Interviewer: The target is an acylphosphatase from Microbacteriaceae, with this sequence: MIRRHVLVSGHVQGVGYRYLARKHADRLGIAGWVRNLPDGRVEAEIEGEDAAVETMLRRLEAGPPGSRVTGLEVAERPLAEPAEGAARFQILR

The binder is a nanobody that starts as: DVQLVESGGGLVQPGGSLRLSCAASGFTFGIDFMGWFRQAPGKEREFIGAIDWEDSDTYYAVSEKGRFTISRDNSKNTLYLQMNSLRPEDTAVYYCAAYVIRDDGYYLSVDEYWGQGTLVTVSS

This is the structural model for those sequences.
Amino acid sequence: MIRRHVLVSGHVQGVGYRYLARKHADRLGIAGWVRNLPDGRVEAEIEGEDAAVETMLRRLEAGPPGSRVTGLEVAERPLAEPAEGAARFQILR
Amino acid sequence: DVQLVESGGGLVQPGGSLRLSCAASGFTFGIDFMGWFRQAPGKEREFIGAIDWEDSDTYYAVSEKGRFTISRDNSKNTLYLQMNSLRPEDTAVYYCAAYVIRDDGYYLSVDEYWGQGTLVTVSS
């Protein structure tokens, strides 16, 4: 189990990025969240089994049809508190 | 050979409607997404929206919400774009695209396939 903080740069807002991120996360069993930032980037935190998180990072770097990802900044994070359990990957406002 | 063929373009009056079709053939592997793009003269290609080929979920560029609808025909491997309330600024060549995601655990590739485009002209 690992958790990562991700900042995605490029043409990544208004193109279904967050929706597709949720679909990938649900298919991979990844917890966390994704949101649009005011500066045009997408921000996410992803948590799951090591191999699943690595796959999720590759999917985030590829992006959906219509996007153009120009950068992916990844940092380690502590695992989320267990009291947040049952929550699925969320699209935040 | 893989082939995407758009059809249904043409001349339409402002306020009118048009339905574009994209027939996909020659795919011996699963398509992950199909989508619509357009390119007006002198502009960069613009994303309209896409459909997940597995579950038929659709998503759209924010600017196109409400006037355009993407759908598919499960029996014909065909993608549609319904365009309503057309305006002169919708004049463009419209392209269909298909995306195939390959992931072997080390390496991810996305293969893109594009149609030749169909011209839509919105004018009196």

Where does it sit?

Designer: Against target helices bearing Y19, L20, K23, R27, R58 and R59, and loops spanning G14 to G16 and P64 to G66. Numbering is sequential along each chain, with no antibody scheme. All structures and binding effects here are computed predictions, not experimental findings.

Interviewer: Is R102V, in the binder's CDR3, worth making?

Designer: Not for binding; no real difference is expected. Neither side chain keeps contact with the target, though the pose shifts and loses some contacts, including binder E54's salt bridge to target R27. The start remains the working design.

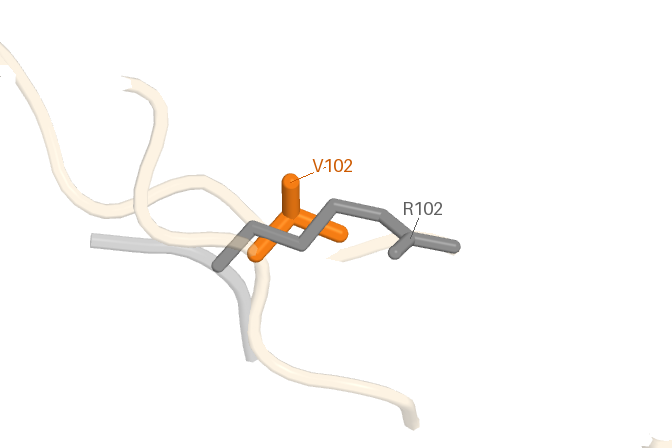
R102V, with the old binder laid onto the new pose and no target residue near enough to draw; close-ups show old side chains gray, new ones orange and target residues blue. Each close-up shows one of several predicted models, with close polar atoms joined by dashes; the description keeps to bonds found in a majority of the models.

Interviewer: Is D52E+D103Y+Y106H an improvement?

Designer: No, a predicted step backward. Binder D52 pairs with target K23 and R27, and binder D103 with target R58 and R59. The candidate cannot be placed reliably, perhaps because those salt bridges are disturbed.

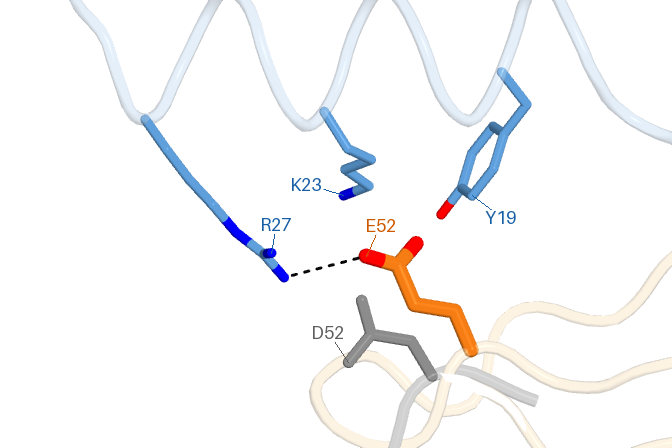
D52E with target Y19, K23 and R27.

Interviewer: How would binding shift with S56D in CDR2?

Designer: It is predicted to stay level. Neither serine nor aspartate engages the target steadily, although binder F33 loses touch with target P65.

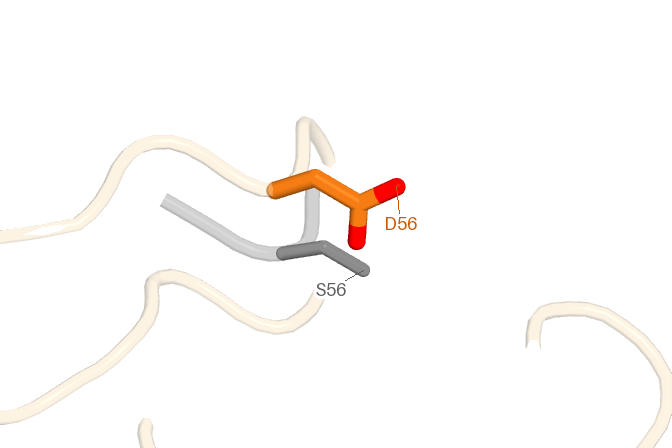
S56D, with no target residue near enough to draw.

Interviewer: Is F33W+Y106G expected to increase affinity?

Designer: No, a decrease is expected. F33 in CDR1 rests against target L20 and P65, while binder Y106 grazes target R58. The pose becomes uncertain; tryptophan may be too bulky, or glycine may loosen CDR3.

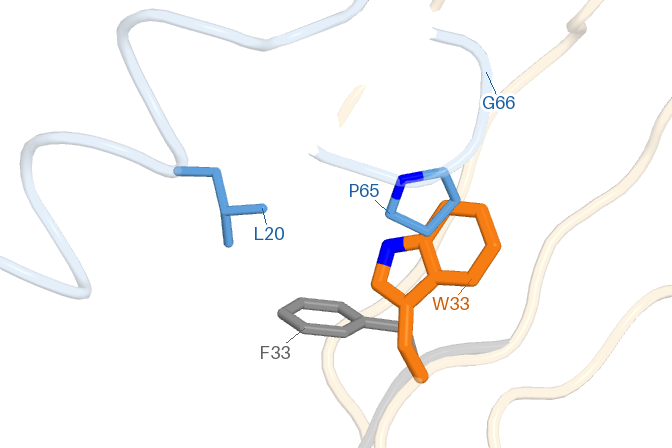
F33W laid onto the earlier pose, with target L20, P65 and G66.

Interviewer: Does D52E+D57G+Y59W strengthen the hold?

Designer: No, modelled binding weakens. In CDR2, D57 hydrogen-bonds to target Y19 and pairs with target K23, while binder Y59 covers target V15, G16, Y19 and P64. Glycine removes a side chain and the other changes add bulk, but without a dependable pose none can be singled out.

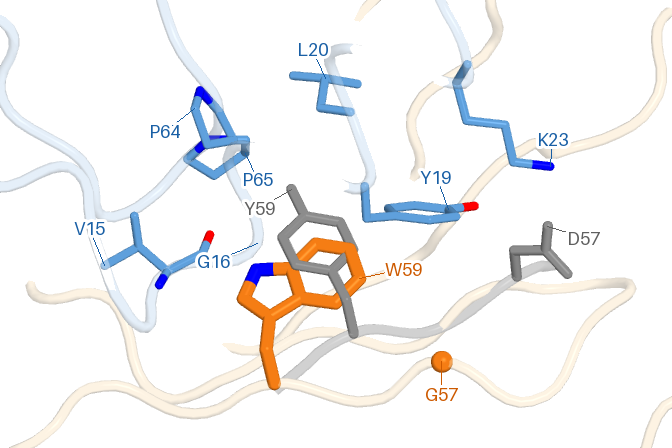
Y59W and D57G with target V15, G16, Y19, L20, K23, P64 and P65.

Interviewer: Would F33T+Y106K be worthwhile?

Designer: Probably not; binding is predicted to fall, and no clear pose emerges. Threonine may cover target L20 and P65 less well than a ring, or lysine may be repelled by target R58.

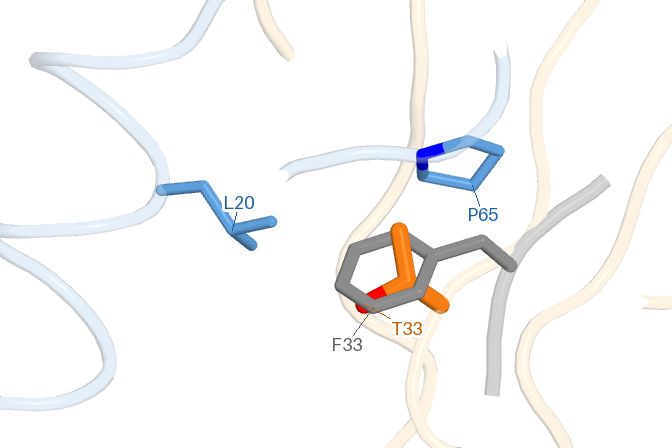
F33T with target L20 and P65.

Interviewer: Does Y59A+D103L improve on the working design?

Designer: No, it is predicted to be on par, in a shifted pose. Alanine keeps only target Y19, and leucine trades the arginine salt bridges for target L28. New bridges, from binder D32 to target R27 and binder D57 to target R22, may compensate. Neither change is kept.

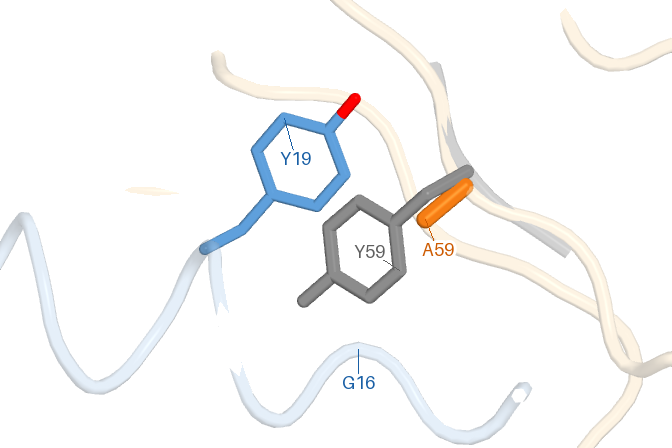
Y59A with target G16 and Y19, the old binder laid onto the new pose.

Interviewer: What would E54R+D55I+Y99H do to binding?

Designer: Weaken it, the predictions say. Binder E54 and D55 pair with target R27 and K23 respectively, and binder Y99 leans on target P65. The new placement is unresolved, but removing acids and adding arginine beside a positive helix plausibly hurts.

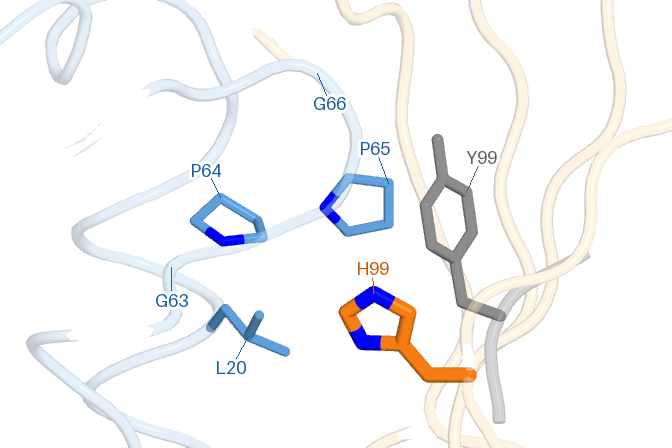
Y99H with target L20, G63, P64, P65 and G66.

Interviewer: Should F33Y+S56G raise affinity?

Designer: Yes, an increase is expected, and this becomes the working design. Tyrosine preserves the ring contacts with target L20 and P65, binder position 56 still has no steady partner, and binder Y59 gains a hydrogen bond to target P65's backbone. Either change could be responsible.

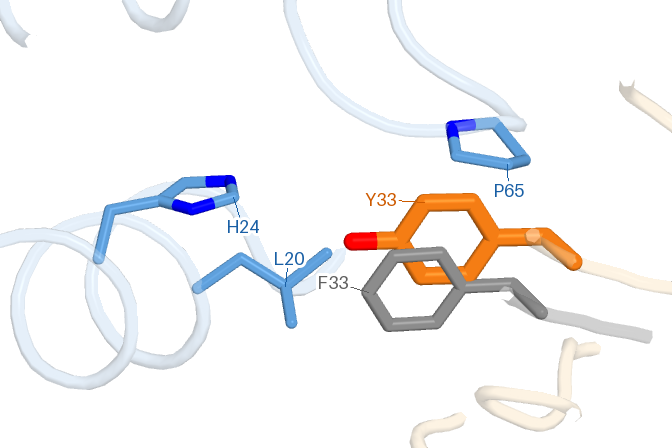
F33Y with target L20, H24 and P65.

Interviewer: Does L108D tighten the grip?

Designer: No, predicted binding gets much weaker, with no trustworthy pose. L108 in CDR3 lies against target R58 and R59. An acid might seem suitable there, but arginine also has a hydrocarbon stem, which leucine probably suits better.

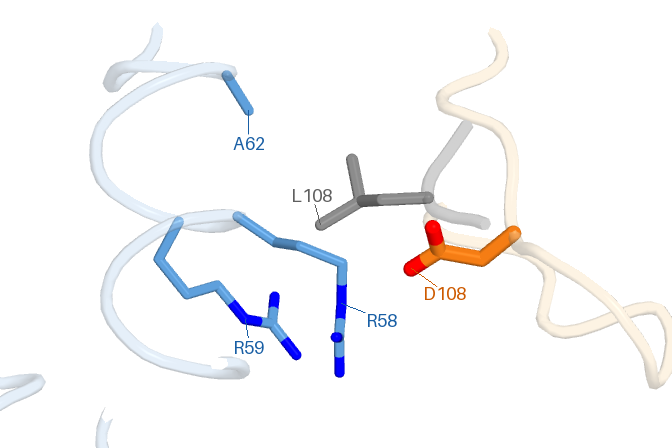
L108D laid onto the earlier pose, with target R58, R59 and A62.

Interviewer: Is Y99L+D103G worth it?

Designer: Probably not; a steep fall is predicted. CDR3 gives up both a ring against target P65 and an acid beside target R58. Either loss could explain why the candidate finds no settled position.

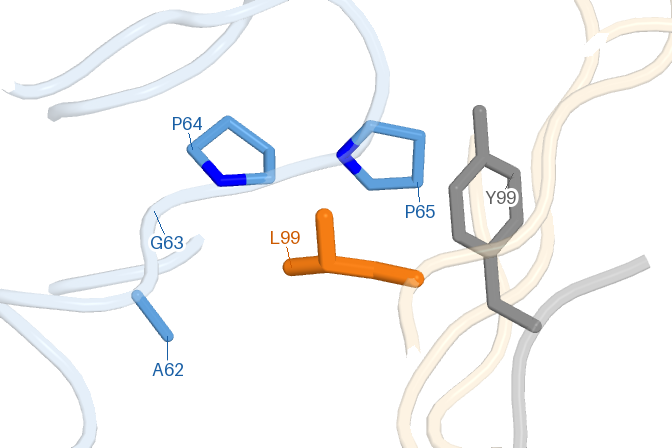
Y99L with target A62, G63, P64 and P65.

Interviewer: Is D52G a step forward?

Designer: No, a step back in the predictions. Glycine cannot keep the aspartate's salt bridge to target K23, and the pose becomes doubtful. Lost charge or a floppier CDR2 may be the cause.

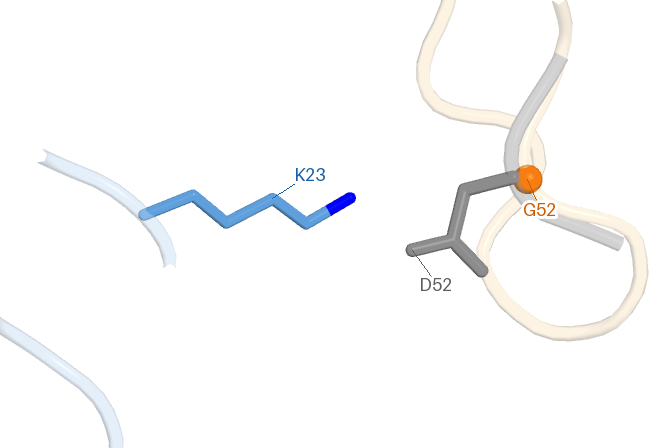
D52G laid onto the earlier pose, with target K23.

Interviewer: How would binding respond to F29S+Y106Q+Y107T?

Designer: It is predicted to strengthen, so all three join the working design. Position 29 in CDR1 has no lasting contact either way. In CDR3, Q106 skims target R58 as the tyrosine did, and T107 now brushes it too. Such faint contacts don't explain the gain.

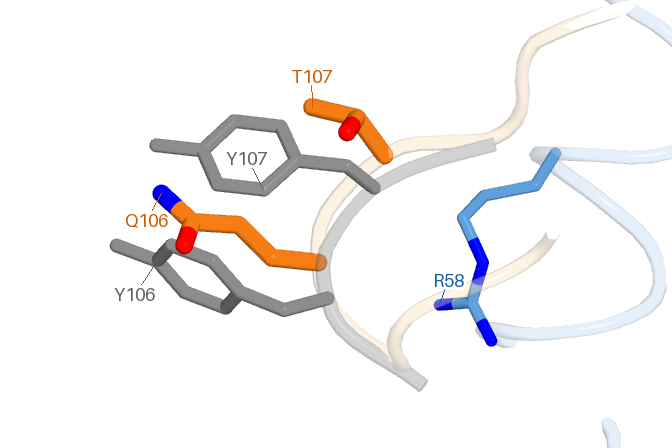
Y106Q and Y107T with target R58.

Interviewer: Is higher affinity expected from D103Q?

Designer: No, a large decrease is expected. Binder D103 nestles against target R58 and forms a salt bridge; neutral glutamine leaves the pose undetermined. Charge seems important in this arrangement, since the earlier leucine was tolerated alongside Y59A in a shifted pose.

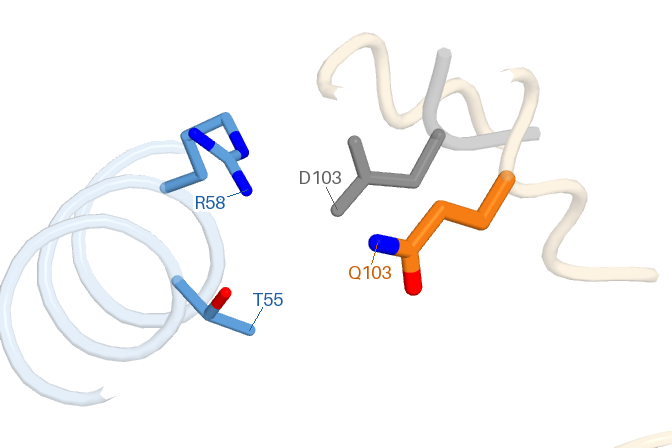
D103Q with target T55 and R58.

Interviewer: Does S109T strengthen binding?

Designer: Yes, computed binding strengthens, and the change is kept. Neither residue at this CDR3 position touches the target consistently, so the contacts offer no explanation.

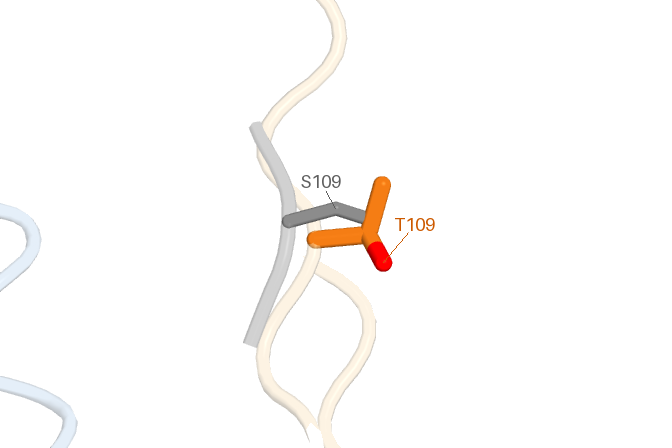
S109T, with no target residue near enough to draw.

Interviewer: What about Q106P? Worth making?

Designer: Probably not; binding is predicted to drop sharply. Proline, like glutamine, only grazes target R58, and binder D103 even gains a salt bridge to target R59. Contacts don't account for the drop, though proline's rigid backbone might strain CDR3.

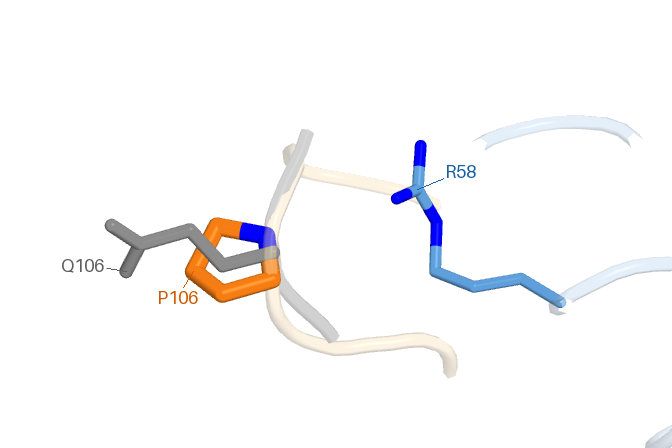
Q106P with target R58.

Interviewer: Is D55Y+D57W+L108E better than the working design?

Designer: No, it is predicted to be far worse, and cannot be positioned with confidence. Bulky rings replace acids paired with target K23, and an acid again replaces the leucine against target R58 and R59. Any of these could contribute.

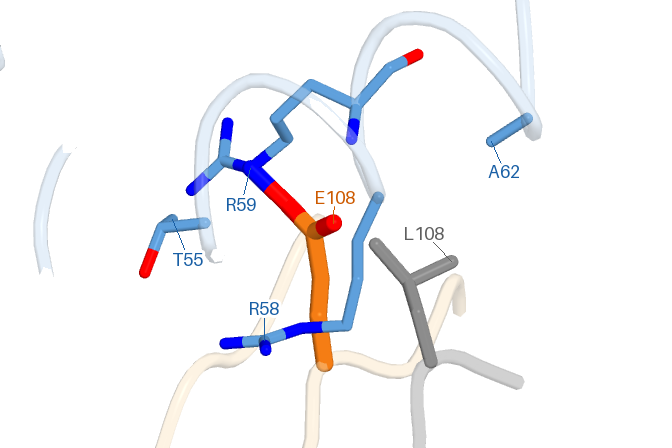
L108E with target T55, R58, R59 and A62.

Interviewer: Which way would Y33L+D57N+Y59G move binding?

Designer: It is expected to weaken greatly, in a different pose. Binder L33 meets target Y19 and L20 but misses P65. Binder N57 exchanges its hold on target Y19 and K23 for glancing contact with R22 and R88. Binder G59 merely brushes target Y19, losing the tyrosine's packing and hydrogen bond.

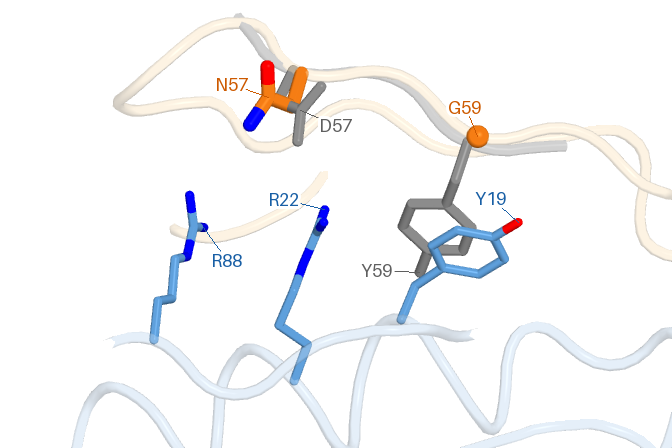
Y59G and D57N with target Y19, R22 and R88, the old binder laid onto the new pose.

Interviewer: Should affinity rise with D57K?

Designer: No, a large decrease is expected. Lysine still lies against target Y19 but loses the hydrogen bond to it and the salt bridge to target K23, which probably repels it. Despite some new contacts elsewhere, binder D55, Y59 and V62 lose their bonds to target K23, P65 and G14, respectively.

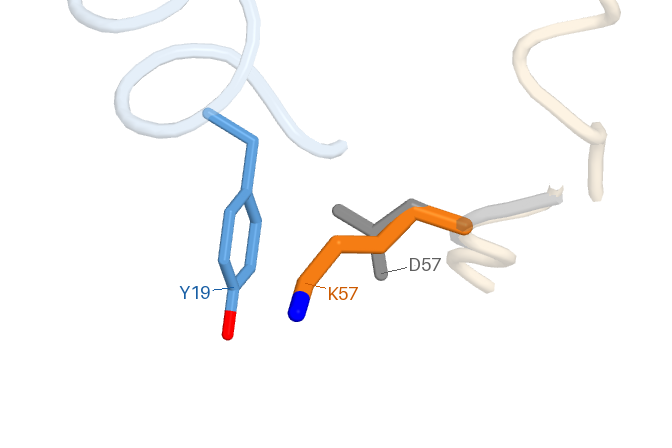
D57K with target Y19, the old binder laid onto the new pose.

Interviewer: Which design comes out best?

Designer: The one carrying F29S+F33Y+S56G+Y106Q+Y107T+S109T. It is predicted to bind far better than the start, with moderate confidence in its interface. Its sequence is: DVQLVESGGGLVQPGGSLRLSCAASGFTSGIDYMGWFRQAPGKEREFIGAIDWEDGDTYYAVSEKGRFTISRDNSKNTLYLQMNSLRPEDTAVYYCAAYVIRDDGQTLTVDEYWGQGTLVTVSS

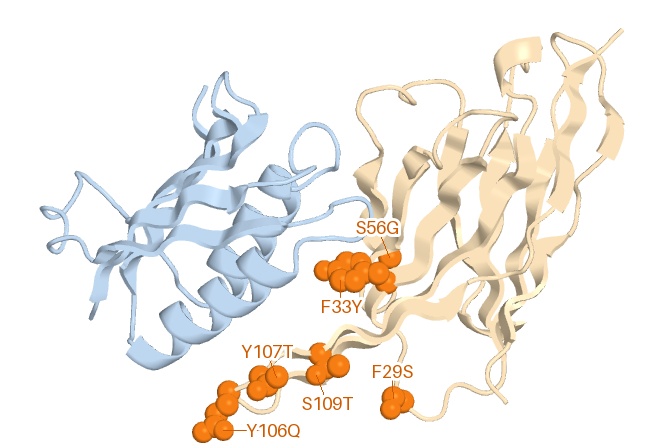
The final complex, with the target pale blue, the binder pale orange and side chains that differ from the start as orange spheres.

Interviewer: So what does this target want from a binder?

Designer: The predictions favor aromatic rings around the target's P65 and G66 loop: binder Y33, Y59 and Y99, plus framework F37 and F47, which no candidate alters. They favor aspartates at binder 52, 55 and 57 around target K23, though only 52 and 57 are changed in isolation. Target R58 suits an acid at binder 103 with a hydrophobic leucine at 108. Hydrogen bonds from the backbones of binder V62 and G105 to target G14 and R58 complete the interface.

In this pose, the predictions argue against removing those acids, or putting positive charge at binder 57, an acid at 108 or proline at 106. The favored candidates keep the central chemistry and otherwise change positions with little or no target contact.